# Fitting a minibinder to a GreA/GreB C-terminal domain protein

How can one small protein satisfy exposed backbone, charged side chains and a nonpolar patch at once? Polar groups need new partners when they lose water, while nonpolar ones need a close fit. This site, on a bacterial transcription elongation factor GreA/GreB C-terminal domain-containing protein, poses both problems.

Target sequence: MTTKQQLLQICNTHVENRIKDYKNEIELLKESLENNDKPNNEDDDSGNGKLMNDLEKNIGYLNEARKTQEYLKLVKTNLLSPNVALGSLVKTNSLQFFIAISLGKIELDGDTFYVISLQSPIGQLLMQKTVGDRFEFNGTKYTVTEVD

Starting binder, 70 residues: SEEEDEGEEEEVTIDLADYFDMPGATLLATRRGRRVRYEIEAPAAQAAEAVEQFLAFLSQGLLPLPFSRR

Nothing here is measured: every structure and outcome is a computed prediction. Each design is compared with the parent sequence, meaning the best so far. Target residues are labelled as such, and all others belong to the binder.

## A56Y + L62I

Up, down, or flat: binding after A56Y + L62I?

Prediction: Down, sharply. In the parent, helix residue A56 touches target K105, and loop residue L62 rests against target L95, F97, Y114 and I122. The variant cannot be placed reliably. Added bulk or altered branching may spoil the fit.

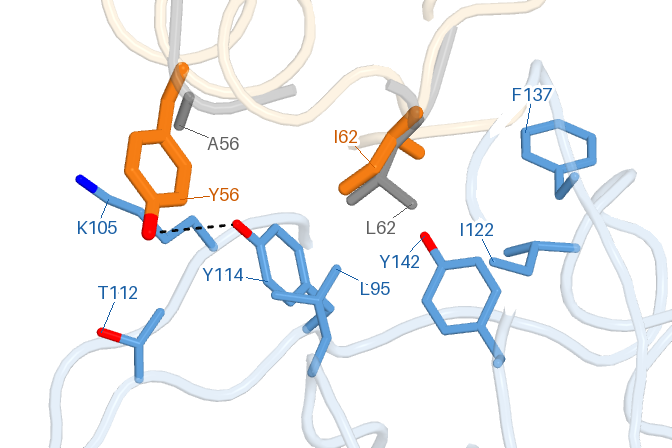
L62I and A56Y, with old side chains gray, new ones orange, and target residues including L95, K105 and Y114 blue. The close-ups each come from a single predicted structure, whose polar contacts are dashed; a bond that most other predictions lack is treated as absent in the text.

## Q53W + L62I

Q53W + L62I would impair recognition of the target. True?

Prediction: True, severely. Helix residue Q53 normally lies against target G104 and K105, hydrogen-bonding to the latter's backbone. No dependable complex emerges. L62I is again a suspect, but it is not tested alone.

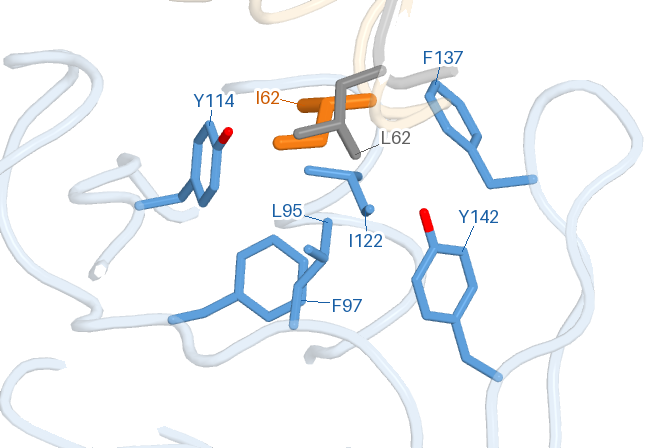
L62I with target L95, F97, Y114 and I122.

## G61H + P64M

Is G61H + P64M better, worse, or the same as the parent sequence for binding?

Prediction: About the same. H61 keeps this loop's backbone hydrogen bond to target N138, while position 64 shifts from target F137 to target N138. Y19, L62 and L63 each lose a contact, with little net effect. The parent stays.

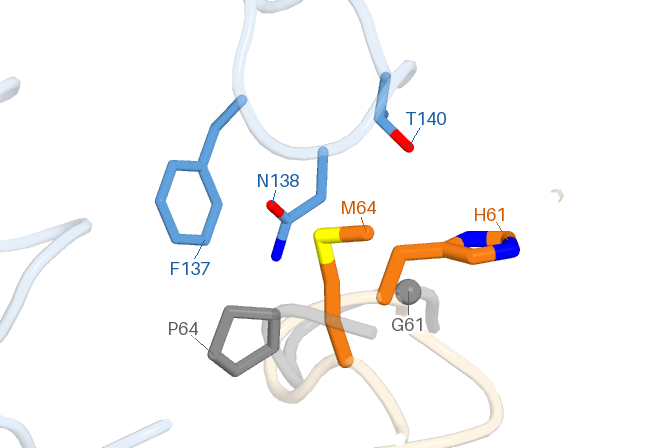
G61H and P64M with target F137, N138 and T140.

## P23D + Q53L

Does P23D + Q53L leave binding increased, decreased, or unchanged?

Prediction: Decreased. Loop position 23 still touches target Y61 but brings a negative charge near target E64. L53 moves to target L103 and lacks glutamine's hydrogen bond, and D21 loses its salt bridge to target R18. Repulsion and lost polar contacts may both contribute.

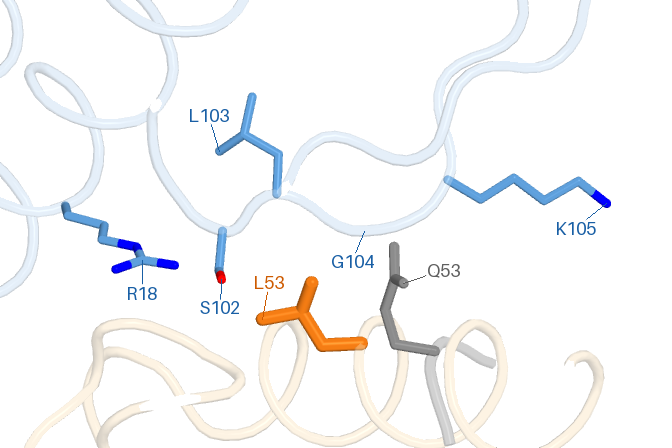
Q53L with target L103, G104 and K105.

## D21K + L62S

Up, down, or flat: binding after D21K + L62S?

Prediction: Far down. In the parent, loop residue D21 bonds to target H14, R18 and S102. The variant has no trustworthy placement. Lysine could repel that arginine, and serine removes most of L62's nonpolar surface.

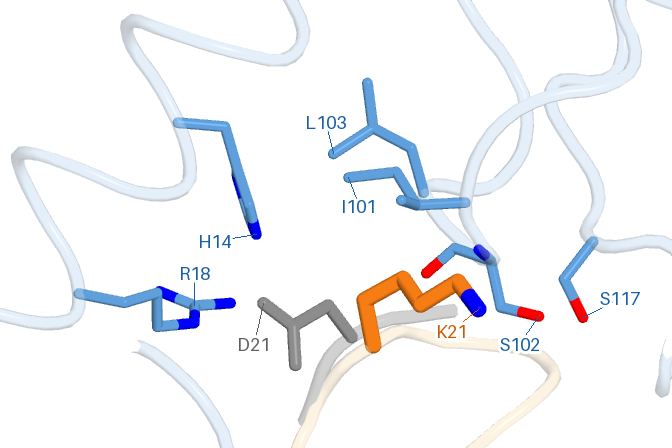
D21K laid onto the parent's pose, with target H14, R18 and S102.

## Q46R + P64L

Q46R + P64L would impair recognition of the target. True?

Prediction: Not true; recognition would improve. L64 contacts target P121 where proline met target F137. Loop position 46 still touches target R18, now with a like charge, and both D21 and E49 lose their salt bridges to it. Leucine's packing may outweigh these costs, though neither mutation is isolated. Both carry forward.

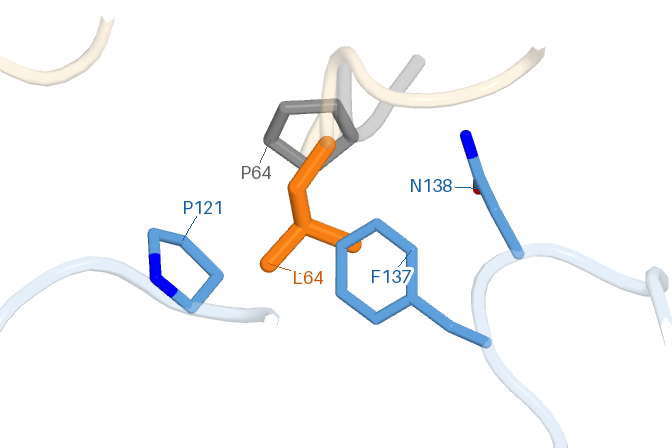
P64L with target P121, F137 and N138.

## M22A + E49Y

Is M22A + E49Y better, worse, or the same as the parent sequence for binding?

Prediction: Better. Helix residue E49 has no stable partner in the parent, whereas Y49 leans on target H14 and hydrogen-bonds to the backbone of target L103. Loop position 22 makes no lasting contact either way, but neighbouring D21 regains its bonds to target R18 and adds a backbone bond to target L103. Either mutation could be responsible, and both join the parent.

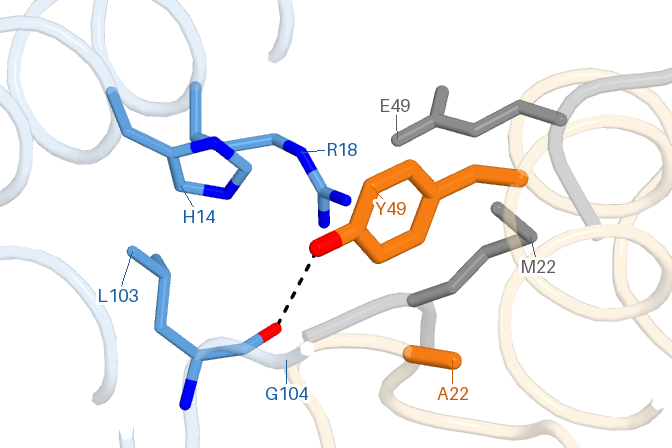
E49Y and M22A with target H14, R18 and L103.

## D21P + L64V

Does D21P + L64V leave binding increased, decreased, or unchanged?

Prediction: Greatly decreased. V64 keeps leucine's current partners, target P121 and F137. P21, however, loses all of aspartate's hydrogen bonds and its salt bridge. Proline has no backbone NH and restricts loop shape, making it the likelier cause.

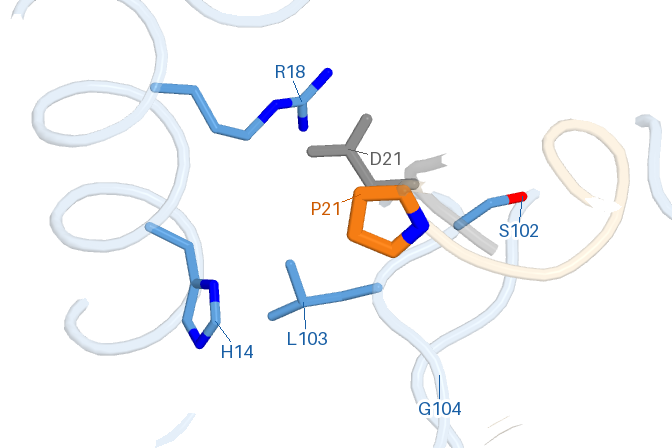
D21P with target H14, R18, S102 and L103.

## D21K + L63F

Up, down, or flat: binding after D21K + L63F?

Prediction: Down, by a wide margin. F63 preserves its loop's backbone bond to target N138. K21 reaches toward target T68, abandoning target H14 and L103 along with the salt bridge, which plausibly explains the drop.

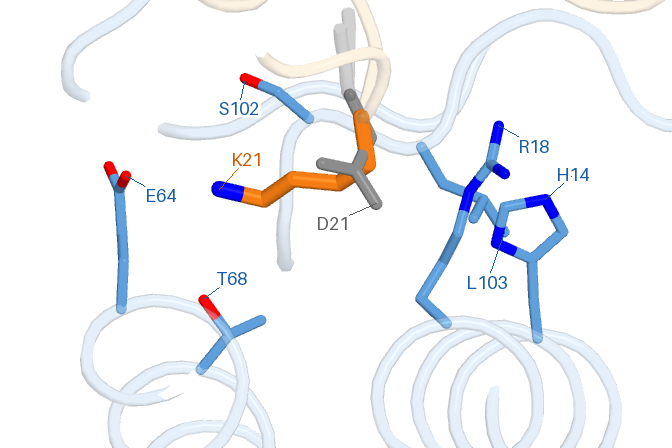
D21K with target H14, R18, T68 and S102.

## Y19V + D21S

Y19V + D21S would impair recognition of the target. True?

Prediction: True, and badly. Loop position 19 leaves target P121 and only grazes target S102. S21 hydrogen-bonds to target R18 and S102 but loses target H14 and L103. Both smaller side chains seem to leave surface uncovered.

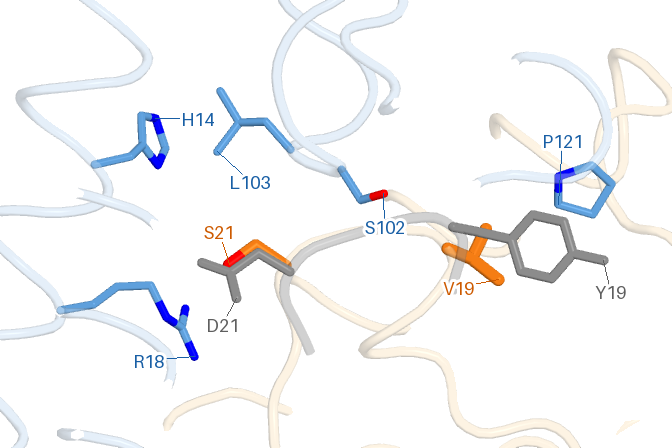
D21S and Y19V with target H14, R18, S102 and P121.

## R46M + Q53Y

Is R46M + Q53Y better, worse, or the same as the parent sequence for binding?

Prediction: Worse. M46 removes the like charge beside target R18 but gives up arginine's contact with target Y22. Y53 keeps the hydrogen bond to target K105, yet neither it nor A56 now packs against that residue. Lost packing may outweigh the electrostatic relief.

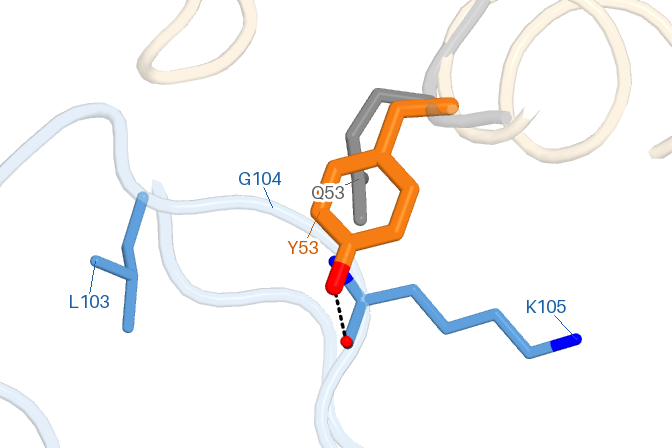
Q53Y with target L103, G104 and K105.

## D18E + D21L

Does D18E + D21L leave binding increased, decreased, or unchanged?

Prediction: Essentially unchanged. Loop residue E18 retains the backbone bond to target S102. L21 forfeits aspartate's side-chain bonds but fits against target H14, R18 and L103 with its backbone bonds intact. This suggests that fit matters more here than charge. The parent stays.

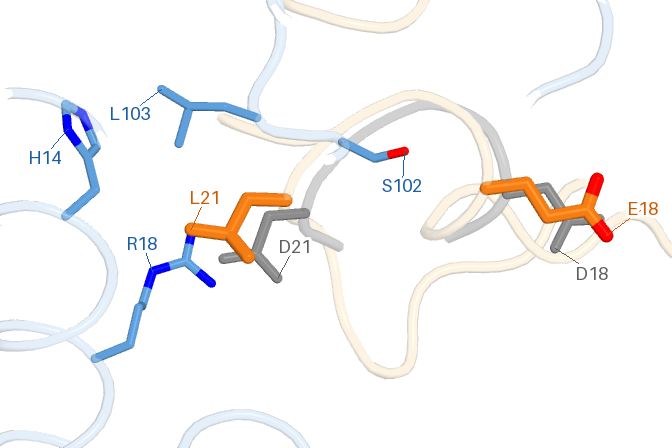
D21L and D18E with target H14, R18, S102 and L103.

## A56L + Q60M

Up, down, or flat: binding after A56L + Q60M?

Prediction: Down, steeply. These helix positions keep their respective partners, target K105 and L95. However, Y49 loses its packing against target H14, as does Q53 against target G104 and K105. The new side chains may nudge the helix out of place.

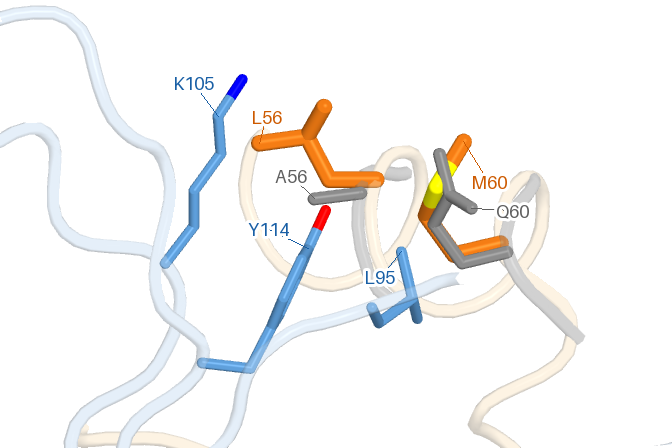
Q60M and A56L with target L95, K105 and Y114.

## P23L + R46V

P23L + R46V would impair recognition of the target. True?

Prediction: True, strongly. The parent sets P23 against target Y61, and R46 against target R18 and Y22. The variant finds no convincing arrangement, so lost loop rigidity and shorter reach are only possible explanations.

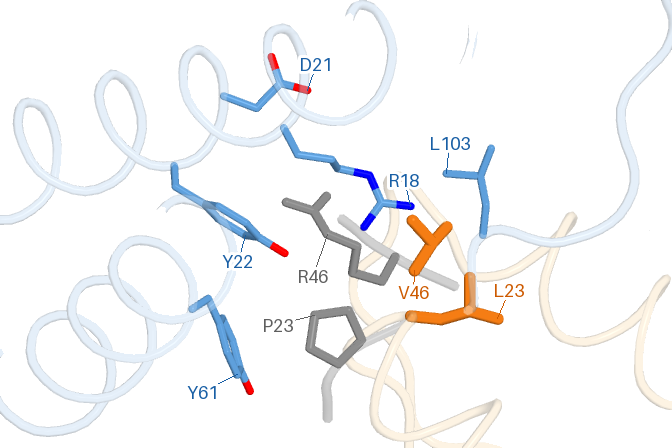
R46V and P23L laid onto the parent's pose, with target R18, Y22 and Y61.

## D18T + G61L

Is D18T + G61L better, worse, or the same as the parent sequence for binding?

Prediction: Much worse. D18 and G61 bond through their backbones to target S102 and N138, respectively, and the variant's placement is uncertain. Earlier designs tolerate E18 and H61, so the contacts do not explain this result.

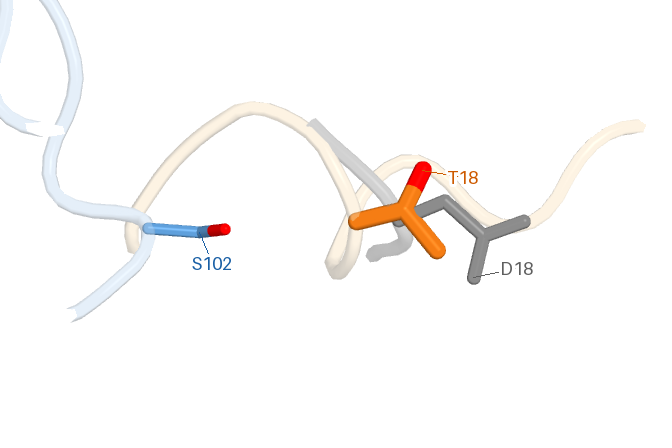
D18T with target S102.

## Y38F + Y49E

Does Y38F + Y49E leave binding increased, decreased, or unchanged?

Prediction: Roughly unchanged. Strand position 38 has no regular target partner. E49 trades tyrosine's contacts for a salt bridge to target R18, while D21 loses its backbone bond to that arginine. The exchange looks even, which cautions against crediting Y49 alone for the earlier gain. The parent stays.

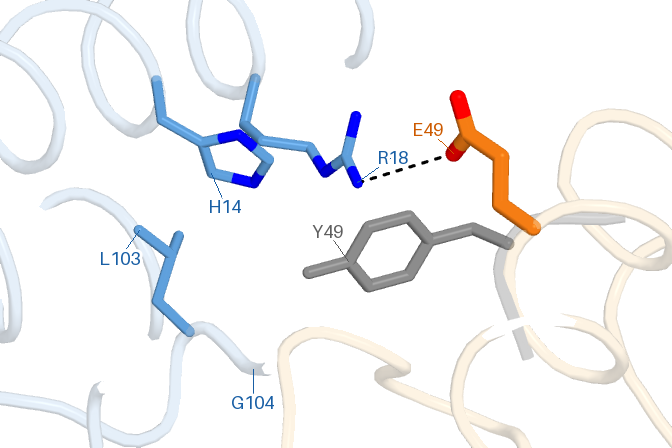
Y49E with target H14, R18 and L103.

## R32S + A45I

Up, down, or flat: binding after R32S + A45I?

Prediction: Up. Loop residue A45 makes no lasting contact, whereas I45 reaches target D21, Y22 and E25 on a helix. Strand position 32 remains outside the interface, and L64 loses target F137. The added packing is the likelier source of the gain, though R32S may contribute. Both carry forward.

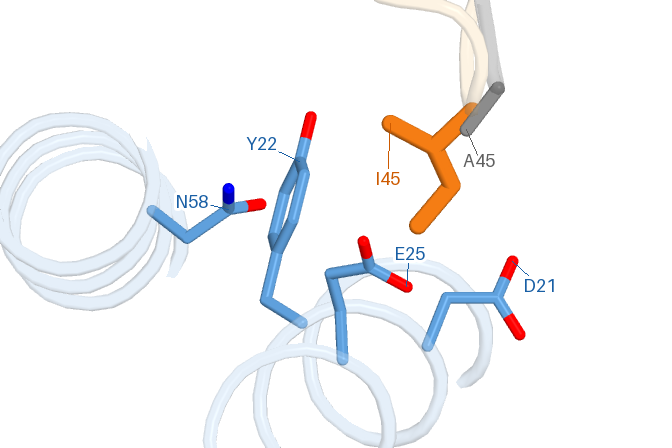
A45I with target D21, Y22, E25 and N58.

## D21Y + L62M

D21Y + L62M would impair recognition of the target. True?

Prediction: True, to a large degree. Y21 retains the packing and backbone pairing but loses the polar bonds to target H14 and R18, and I45 leaves target E25. M62 keeps leucine's partners and adds target I122. Tyrosine's bulk or methionine's flexibility may be costly, but the contacts cannot settle which.

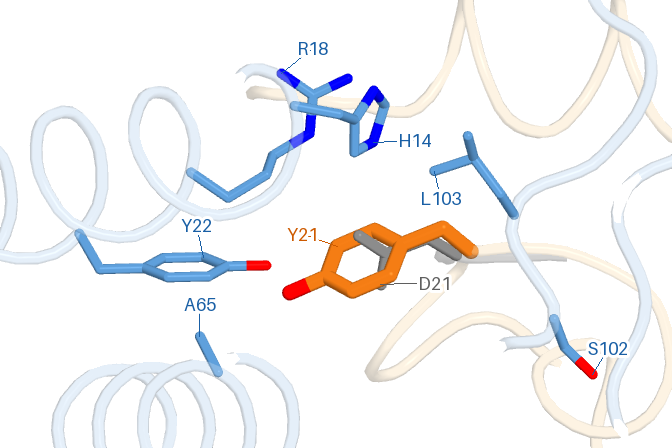
D21Y with target H14, R18, S102 and L103.

## What this target wants

The best design carries M22A + R32S + A45I + Q46R + E49Y + P64L. It is predicted to bind far better than the start, with a confidently modelled interface.

Final sequence: SEEEDEGEEEEVTIDLADYFDAPGATLLATRSGRRVRYEIEAPAIRAAYAVEQFLAFLSQGLLLLPFSRR

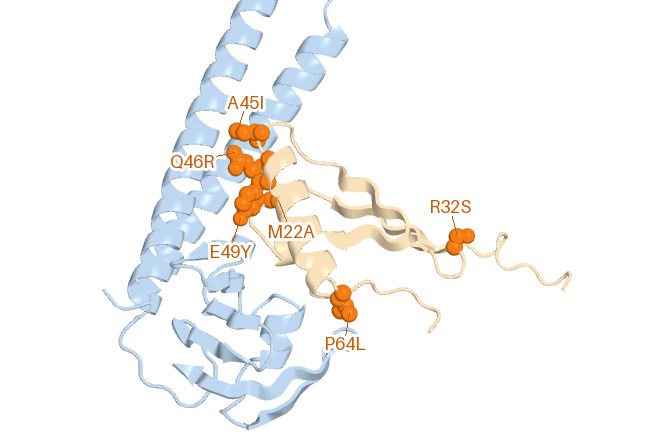
The final complex, with the target pale blue, the binder pale orange, and side chains that differ from the start as orange spheres.

The predictions favor a loop whose backbone pairs with target S102 and L103 at binder position 21. Aspartate suits this position, also engaging target H14 and R18, and leucine is tolerated. Nearby, Y19 and P23 cover target P121 and Y61.

Along the binder helix, they favor tyrosine or glutamate at 49, hydrogen-bonding glutamine at 53 and small alanine at 56, with F57 and Q60 extending the contact to target Y114 and L95. Nonpolar loop residues complete the interface: I45 against the target helix, L62 on target L95, F97 and Y114, and L64 on target P121. R46 sits near target R18 but also forms a salt bridge with target D21, which may offset the repulsion.

The predictions disfavor designs with proline, lysine, serine or tyrosine at 21, larger residues at 56, or replacements for P23, Q53 or L62. Because every mutation is tested with a partner, these preferences for individual positions remain inferences.